# Substitutions in an antibody Fv against a Deinococcus N-acetyltransferase domain-containing protein

Target sequence: MYVGFLASTQGGEVVAGAGLLVLEWGPSRGDPQPYRARVVNIWTHPDWRRQGLAREGVLACLDAARQRGVTRLSLGTTAAAQGLYASLGFRGSATEMTLVL

Starting Fv, with its heavy chain (HC) and light chain (LC) each numbered sequentially: VH: DVQLQESGPSLVKPSQTLSLTCSVTGDVATWSAWSWIRKFPGNRLEYMGYVRFNGGTDYNPSLKSRISITRDTSKNQYYLDLNSVTTEDTATYYCANTLGYYWGQGTLVTVSA VL: DIVLTQSPATLSVTPGNSVSLSCRASQSVNDYLHWYQQKSHESPRLLIKYADDRMSGIPSRFSGSGSGTDFTLSINSVETEDFGMYFCQQNLYYPYTFGGGTKLEIK

Here is the predicted structure of the unmutated complex.
């Protein structure tokens, strides 16, 4: 399931986006609820950056996850954004592995 | 151009609820978040909290459960309720967007018997 | 809570001279440090966002620098309209906090 948020000016120009992907993960040890979420598609138009829009987008995603009873979220980050996400409670992990086929 | 205007009572009795309205006019992005900030006598500023475009809120823990920030997006108005006020809540109250680009003019609220 | 310590508390200056205002954070706020000016009976005005990003319409005599815990607002050739209060503010960690302010006054 995907929940998307778009920010617009009053003139209708889209200037930022944020998305929440909700996944059926299945119950895990210590977490009986079956869903996990990933924050995706955090984007801000270059002319609108450094105005707090990315923060507001991520916070809206957290609110949507909480409303669905989701207790575990992840995201991918750039080096520049790590400080923001850490301030919101995200912590890095050394245990994720990826494969390109 | 964006303009903010605070409105509400200038005098509130101890133990009552302080209620203020912020009216916003002009062109803002739909993800705007609106904050309440107060300035105490002696020039100390306190960030009270804000409401996000989706209705979510974050409050300063120092205000515990006394604070409520709400909105009416159809009127473009944002509201502060501060319960159980004391004389220590006497301050000039400002609404602003969260990054502080736009500020209202401020309204002095005196808490006095 | 992150404490922002501004120094000096009061800075007396003759117009035409240059000044520097200090803001120190109790822990790193990266570049999420913003500078406001507040003149008597006016609302705060954002001068510098994100440590060094001067707002549109703010004179070039204002500049900001620093990152992490130590930040500076510089005013080159102070003009009479510059007198008033200056506050730093951080918005990396909630609750967001303000410094205690520096009063810039005529000598």
């Amino acid at each position: 399931m995907y929940v998307g948020f778009l920010a617009s000016t009053q003139g209708g120009e889209v200037v930022a986006g944020a998305g929440l992907l909700v996944l059926e993960w299945g119950p895990s040890r210590g977490d009986p609820q079956p869903y996990r979420a990933r924050v995706v598609n955090i984007w801000t138009h270059p002319d609108w950056r450094r105005q707090g829009l990315a923060r507001e987008g991520v916070l809206a995603c957290l609110d949507a996850a909480r409303q669905r009873g989701v207790t575990r979220l992840s995201l991918g980050t750039t080096a520049a954004a790590q400080g923001l996400y850490a301030s919101l409670g995200f912590r890095g992990s050394a245990t994720e592995m990826t494969l390109v086929l | 151009d964006v303009q903010l205007q605070e409105s509400g009572p200038s005098l509130v009795k101890p133990s009552q609820t302080l209620s203020l309205t912020c009216s916003v006019t002009g062109d803002v992005a739909t993800w705007s978040a609106w904050s309440w900030i107060r300035k105490f006598p002696g020039n100390r500023l306190e960030y009270m909290g804000y409401v996000r475009f989706n209705g979510g809120t974050d409050y300063n823990p120092s205000l515990k459960s006394r604070i409520s920030i709400t909105r009416d997006t159809s009127k473009n108005q944002y509201y502060l309720d501060l319960n159980s006020v004391t004389t220590e809540d006497t301050a000039t109250y400002y609404c602003a967007n969260t990054l502080g680009y736009y500020w209202g003019q401020g309204t002095l609220v005196t808490v006095s018997a | 809570d992150i404490v922002l310590t501004q120094s000096p508390a009061t800075l007396s200056v003759t117009p035409g001279n240059s000044v520097s205002l200090s803001c120190r954070a109790s822990q790193s706020v990266n570049d999420y440090l913003h500078w406001y000016q507040q003149k008597s009976h006016e609302s705060p005005r954002l001068l510098i966002k994100y440590a060094d990003d001067r707002m549109s319409g703010i004179p070039s005599r204002f500049s900001g620098s620093g990152s992490g815990t130590d930040f500076t607002l510089s005013i080159n050739s102070v003009e009479t309209e510059d007198f008033g209060m200056y506050f730093c503010q951080q918005n990396l960690y909630y609750p967001y906090t303000f410094g205690g302010g520096t009063k810039l006054e005529i000598k």

Nothing here has been assayed: all structures and effects on binding are a model's predictions.

## LC K49R, Y93L and Y96W

Relative to the starting design, these substitutions seem to disfavor predicted complex formation. Beforehand, LC K49 hydrogen-bonds to the backbone of target R50, LC Y93 rests against target S87, and LC Y96 grazes target R55. The variant cannot be placed reliably, so the cause is unresolved.

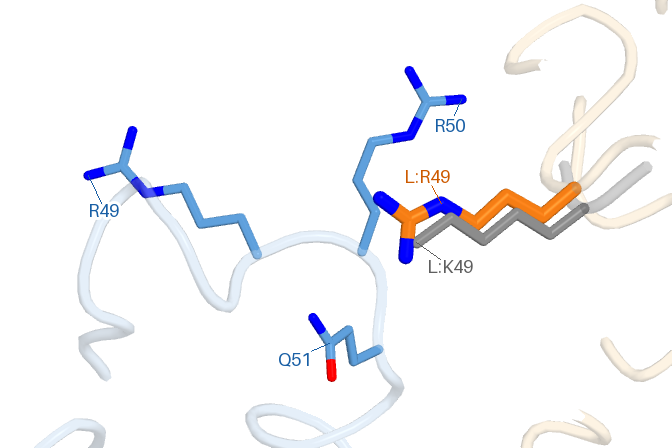
LC K49R near target R49, R50 and Q51, with the old side chain gray, the new one orange and target residues blue. Each close-up shows one of several predicted models, with close polar atoms joined by dashes; some don't hold up in repeat predictions, and the text doesn't count them.

## HC W31A with LC Y93S

By the model's reckoning, this variant is a weaker binder than the starting design. HC W31 lies against target F5, L6, A7, A16, G17, A18, L53 and G57, and hydrogen-bonds to the L6 backbone. Alanine could hardly cover this nonpolar patch, although no dependable pose emerges and losing the LC Y93 ring may also matter.

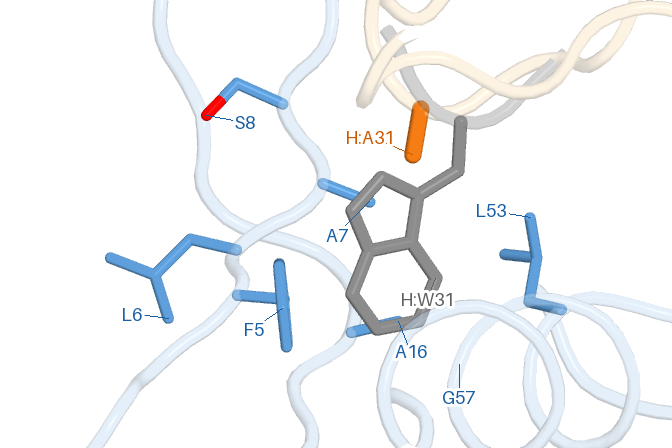
HC W31A near target F5, L6, A16 and L53.

## HC D27Q, V28Y, W31K and Y101L

This variant's predicted affinity probably sinks below that of the starting design. Its placement is uncertain, but lysine's charge plausibly suits the patch under HC W31 poorly. The contacts of HC D27 with target Q10 and HC Y101 with target Q51 are also at stake.

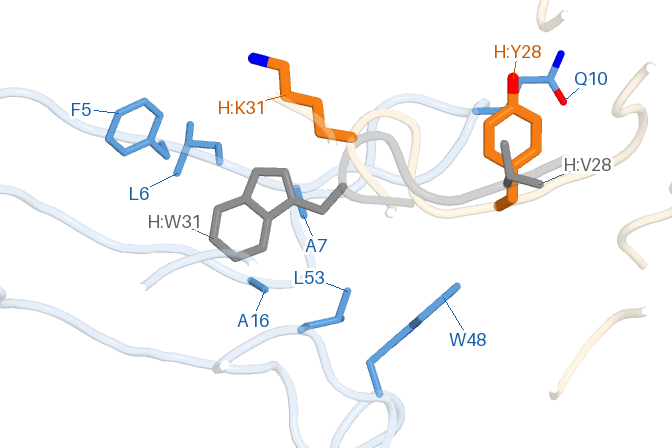
HC W31K and V28Y near target F5, Q10, W48 and L53.

## HC G56N with LC N30E, Y50L and L92D

Compared with the starting design, these changes seem to hinder modelled complex formation. LC Y50 and L92 originally meet target R50 and S87, respectively, through packing and backbone hydrogen bonds, while the other two positions are peripheral. Lost packing is a possible cause, though there is no trustworthy structure to confirm it.

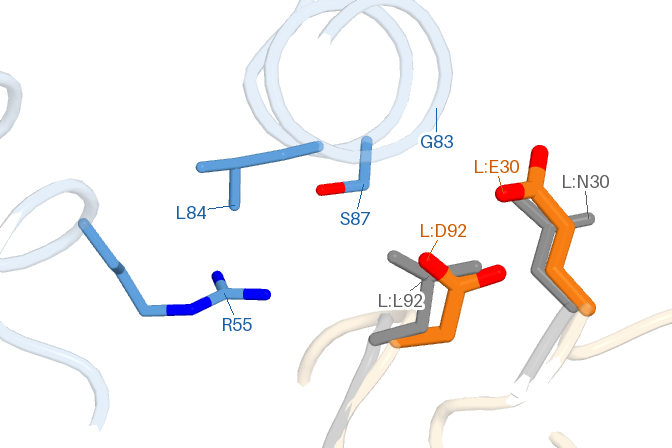
LC L92D and N30E, laid onto the earlier pose, near target R55, G83 and S87.

## HC Y101Q with LC N30D

The model rates this variant a stronger binder than the starting design, and both substitutions are carried forward. HC Q101 only brushes target Q51, where tyrosine packed, and LC residue 30 remains at the fringe of target G83. These contacts do not explain the gain.

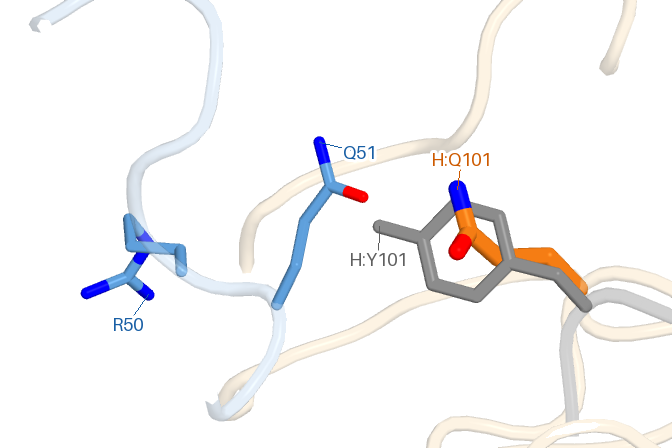
HC Y101Q near target R50 and Q51.

## HC G26Y with LC L92P

This variant's computed affinity probably falls far below that of the best design so far. HC G26 and LC L92 use their backbones to hydrogen-bond to target Q10 and S87, respectively. Removing a flexible glycine or introducing a rigid proline could distort those loops, but the new binding geometry is undetermined.

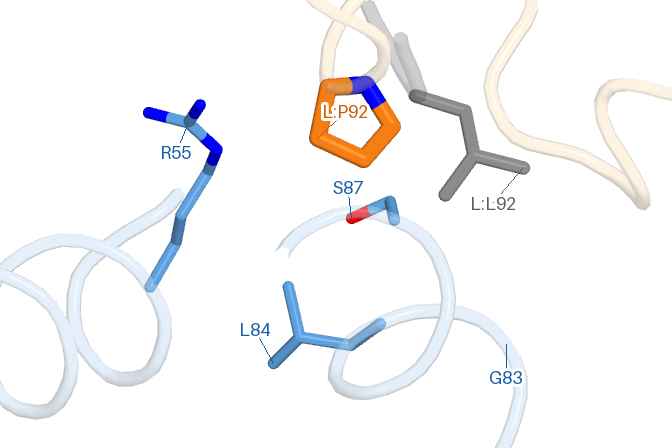
LC L92P near target R55 and S87.

## HC D27S and A29N with LC D53E and L92Y

Relative to the best design so far, these substitutions seem to favor predicted complex formation greatly, and all are carried forward. HC N29 and its neighbor V28 now pack against target W48, while HC S27 keeps contact with target Q10 but loses the hydrogen bond. LC E53 adds packing to the salt bridge with target R50. LC Y92 lies over target G83 and S87, trading a hydrogen bond to S87 for one to the G83 backbone. Broader packing may account for the gain, though no single substitution can be credited.

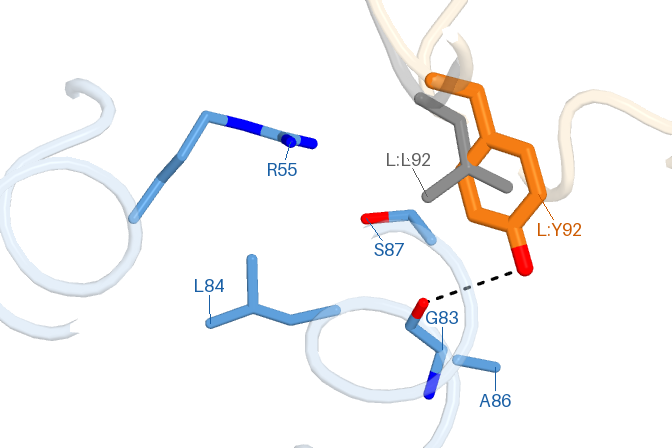
LC L92Y near target G83 and S87.

## HC R52N and Q101H with LC Y32G

As modelled, this variant binds more weakly than the best design so far. HC R52 packs against target E56 and L59 and forms a salt bridge with D63, whereas asparagine offers only a hydrogen bond to D63. LC G32 loses tyrosine's bond to the target L84 backbone. A new salt bridge from LC D52 to target R50 apparently cannot compensate.

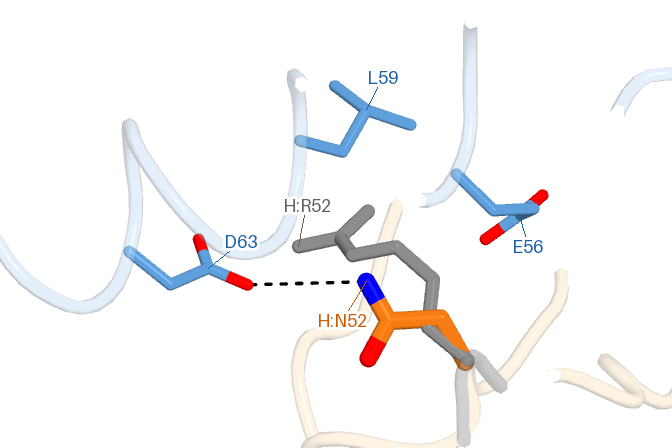
HC R52N near target E56, L59 and D63.

## HC W31V and N54M with LC Y92I

This variant's predicted affinity probably drops far beneath that of the best design so far. The binder shifts: HC V31 meets target S8, T9, W48 and L53, abandoning most of tryptophan's patch, and HC M54 gives up the bond to target D63. HC T30 also loses its backbone pairing with target S8. These losses seem to outweigh the new contacts of LC I92 with target R55 and L84.

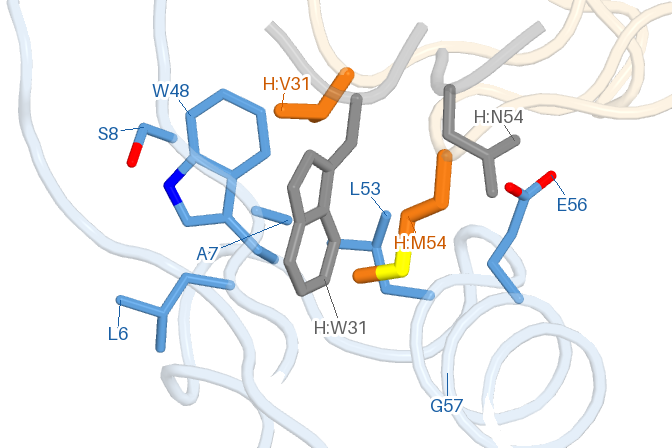
HC W31V and N54M, with the old binder laid onto the new pose, near target A7, W48, L53 and E56.

## HC G26W and N29D with LC D31L

Against the best design so far, these changes seem to disfavor computed complex formation strongly. HC W26 gains packing against target Q10, but HC D29 only skims target W48, and LC L31 cannot keep aspartate's salt bridge to target R50. Either loss could contribute.

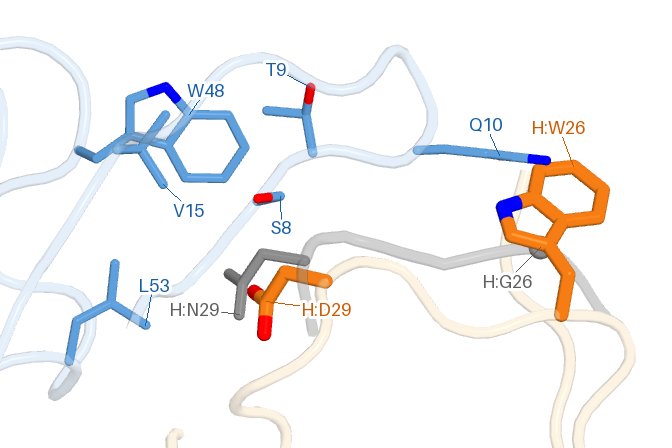
HC N29D and G26W near target S8, Q10 and W48.

## LC E53D, Y92L and Y96F

By the model's reckoning, this variant binds more strongly than the best design so far, and all three substitutions are carried forward. Two restore starting residues: LC D53 keeps the salt bridge to target R50, and the LC L92 backbone bonds to target R55 and S87. LC F96, lacking tyrosine's hydroxyl, now packs against target R55. Nearby, LC D52 pairs with target R50 and LC Y50 bonds to the target G52 backbone, so the benefit may be shared.

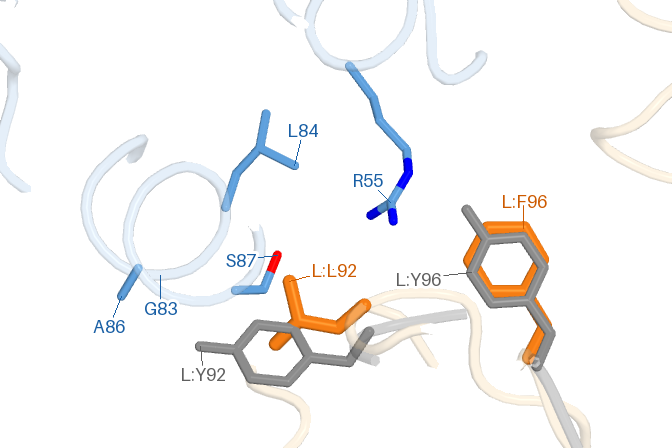
LC Y92L and Y96F near target R55, G83 and S87.

## HC F53T with LC Y32N

This variant's expected affinity probably sinks below that of the best design so far. HC F53 covers target E56 and A60, LC Y32 lightly touches target L84, and neither smaller replacement holds a contact. The missing phenyl ring is the likelier cause.

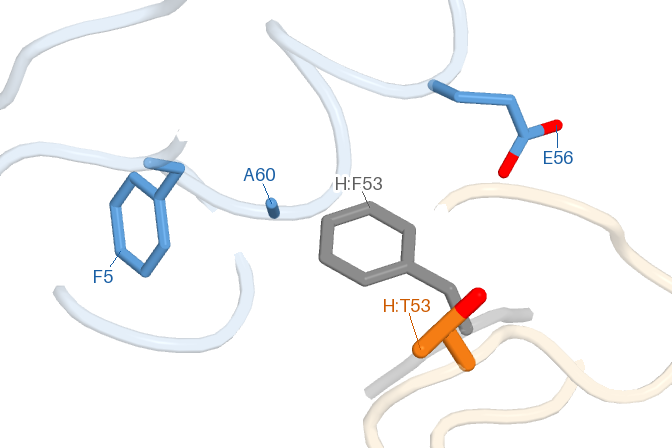
HC F53T near target F5, E56 and A60.

## LC D52E and D53E

Relative to the best design so far, this pair seems to leave predicted complex formation unaffected, and it is not kept. LC E53 preserves the salt bridge to target R50, while LC E52 disengages and LC Y50 loses two hydrogen bonds. The remaining acidic partners may be enough for that arginine.

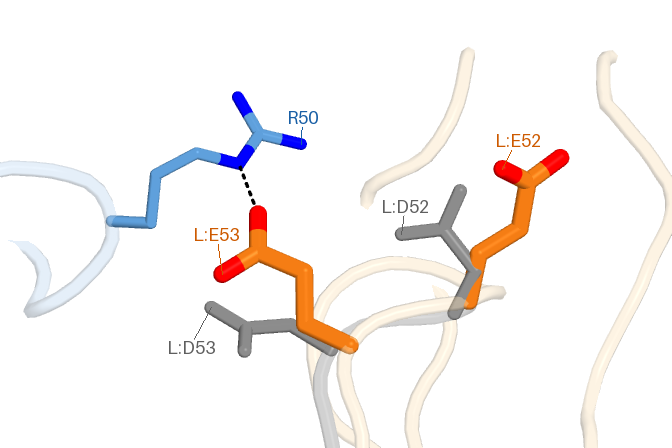
LC D52E and D53E near target R50.

## HC T30S and N54L

The model judges this variant about as good a binder as the best design so far, which stays in place. HC S30 packs less but retains both hydrogen bonds to target S8. HC L54 exchanges a bond to target D63 for nonpolar contact with target F5 and A60, possibly an even trade.

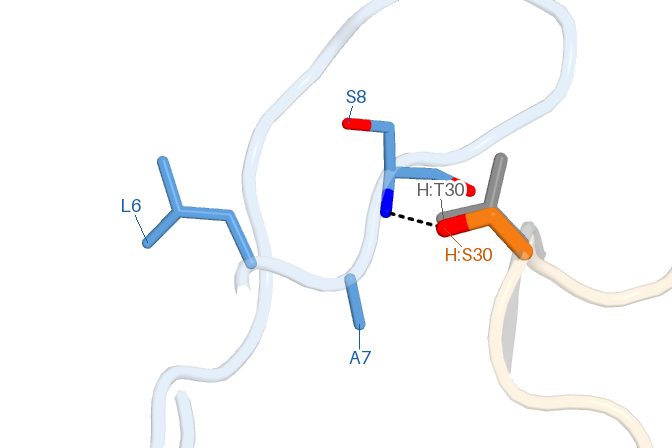
HC T30S near target L6, A7 and S8.

## HC A33Y and F53W with LC F96L

This variant's modelled affinity probably falls short of that of the best design so far. HC Y33 packs against target E56 and HC W53 reaches target F5, but LC L96 lets go of target R55. HC W31 and L99 also lose contact with target A18 and Q51, respectively, suggesting that added bulk may unsettle the fit elsewhere.

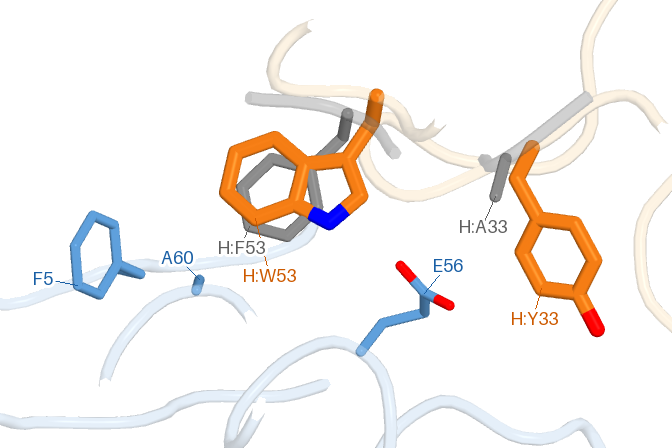
HC F53W and A33Y near target F5, E56 and A60.

## HC N29L with LC Y93K

Compared with the best design so far, this pair seems to disfavor predicted complex formation. HC L29 adds contacts with target T9, V15 and L53, but HC V28 leaves target W48. LC K93 still meets target S87 while introducing a positive charge. The contacts give no clear explanation.

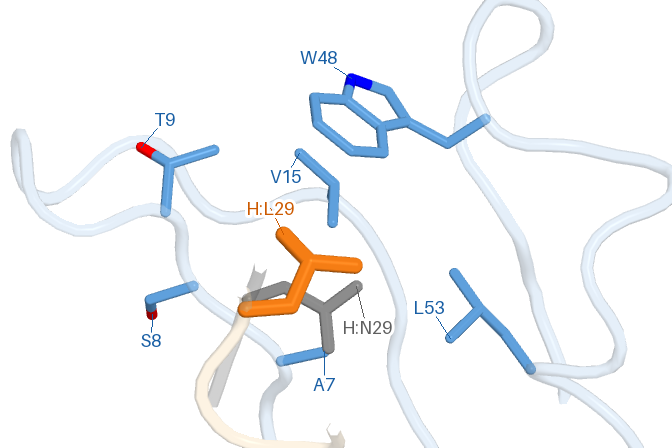
HC N29L near target T9, V15, W48 and L53.

## HC N29V and Q101Y with LC D53T and Y93K

In the model's estimate, this variant is a far weaker binder than the best design so far. HC V29 turns to target A7 and S8, and both it and HC V28 lose target W48. Target R50 loses its salt bridge to LC residue 53 and its hydrogen bonds with LC K49 and Y50. Renewed packing of HC Y101 against target Q51 apparently cannot offset disruption at two sites.

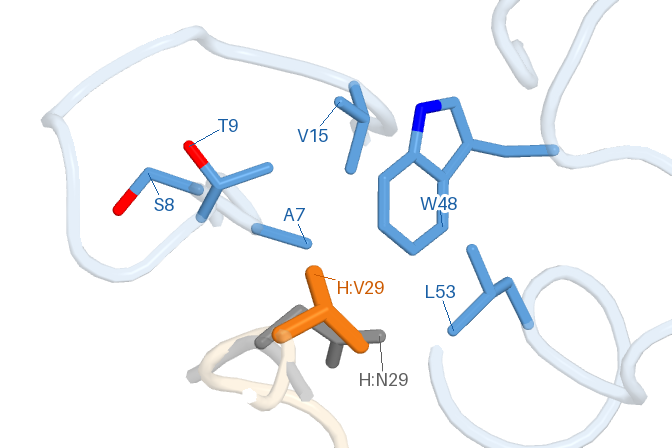
HC N29V near target A7, S8 and W48.

## What the target wants from a binder

The best design overall differs from the start by HC D27S, A29N and Y101Q and LC N30D and Y96F. It is predicted to bind far better, with moderate confidence in the modelled interface.

Final sequence: VH: DVQLQESGPSLVKPSQTLSLTCSVTGSVNTWSAWSWIRKFPGNRLEYMGYVRFNGGTDYNPSLKSRISITRDTSKNQYYLDLNSVTTEDTATYYCANTLGQYWGQGTLVTVSA VL: DIVLTQSPATLSVTPGNSVSLSCRASQSVDDYLHWYQQKSHESPRLLIKYADDRMSGIPSRFSGSGSGTDFTLSINSVETEDFGMYFCQQNLYYPFTFGGGTKLEIK

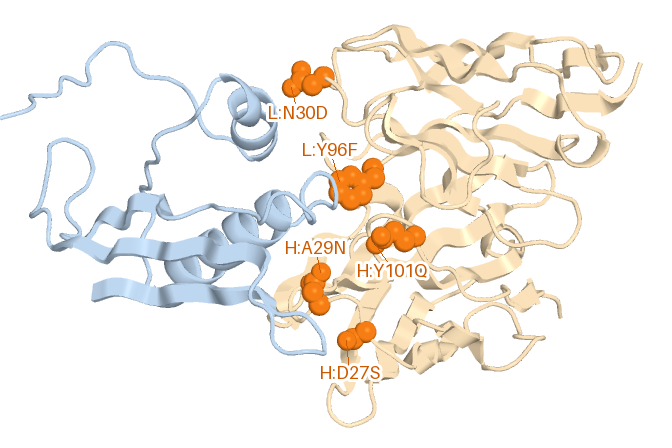
The final complex, with the target pale blue, the binder pale orange and side chains that differ from the start as orange spheres.

On the heavy chain, the predictions favor tryptophan at 31 for the target's nonpolar patch, arginine at 52 opposite target D63, and phenylalanine at 53 over target E56 and A60. Asparagine fares best at HC 29, beside target W48. A small hydroxyl side chain suits HC 30, and HC 54 appears to accept asparagine or leucine.

On the light chain, they favor acidic residues at 31 and 53 around target R50, supported by LC K49 and Y50. LC F96, L92 and Y93 suit target R55 and S87, with tyrosine also workable at LC 92.

Because every variant combines substitutions, these preferences are inferences. The predictions argue against shrinking or charging HC W31, removing the charged partners of target R50 and D63, placing proline at LC 92 or lysine at LC 93, and adding bulk merely to gain contacts.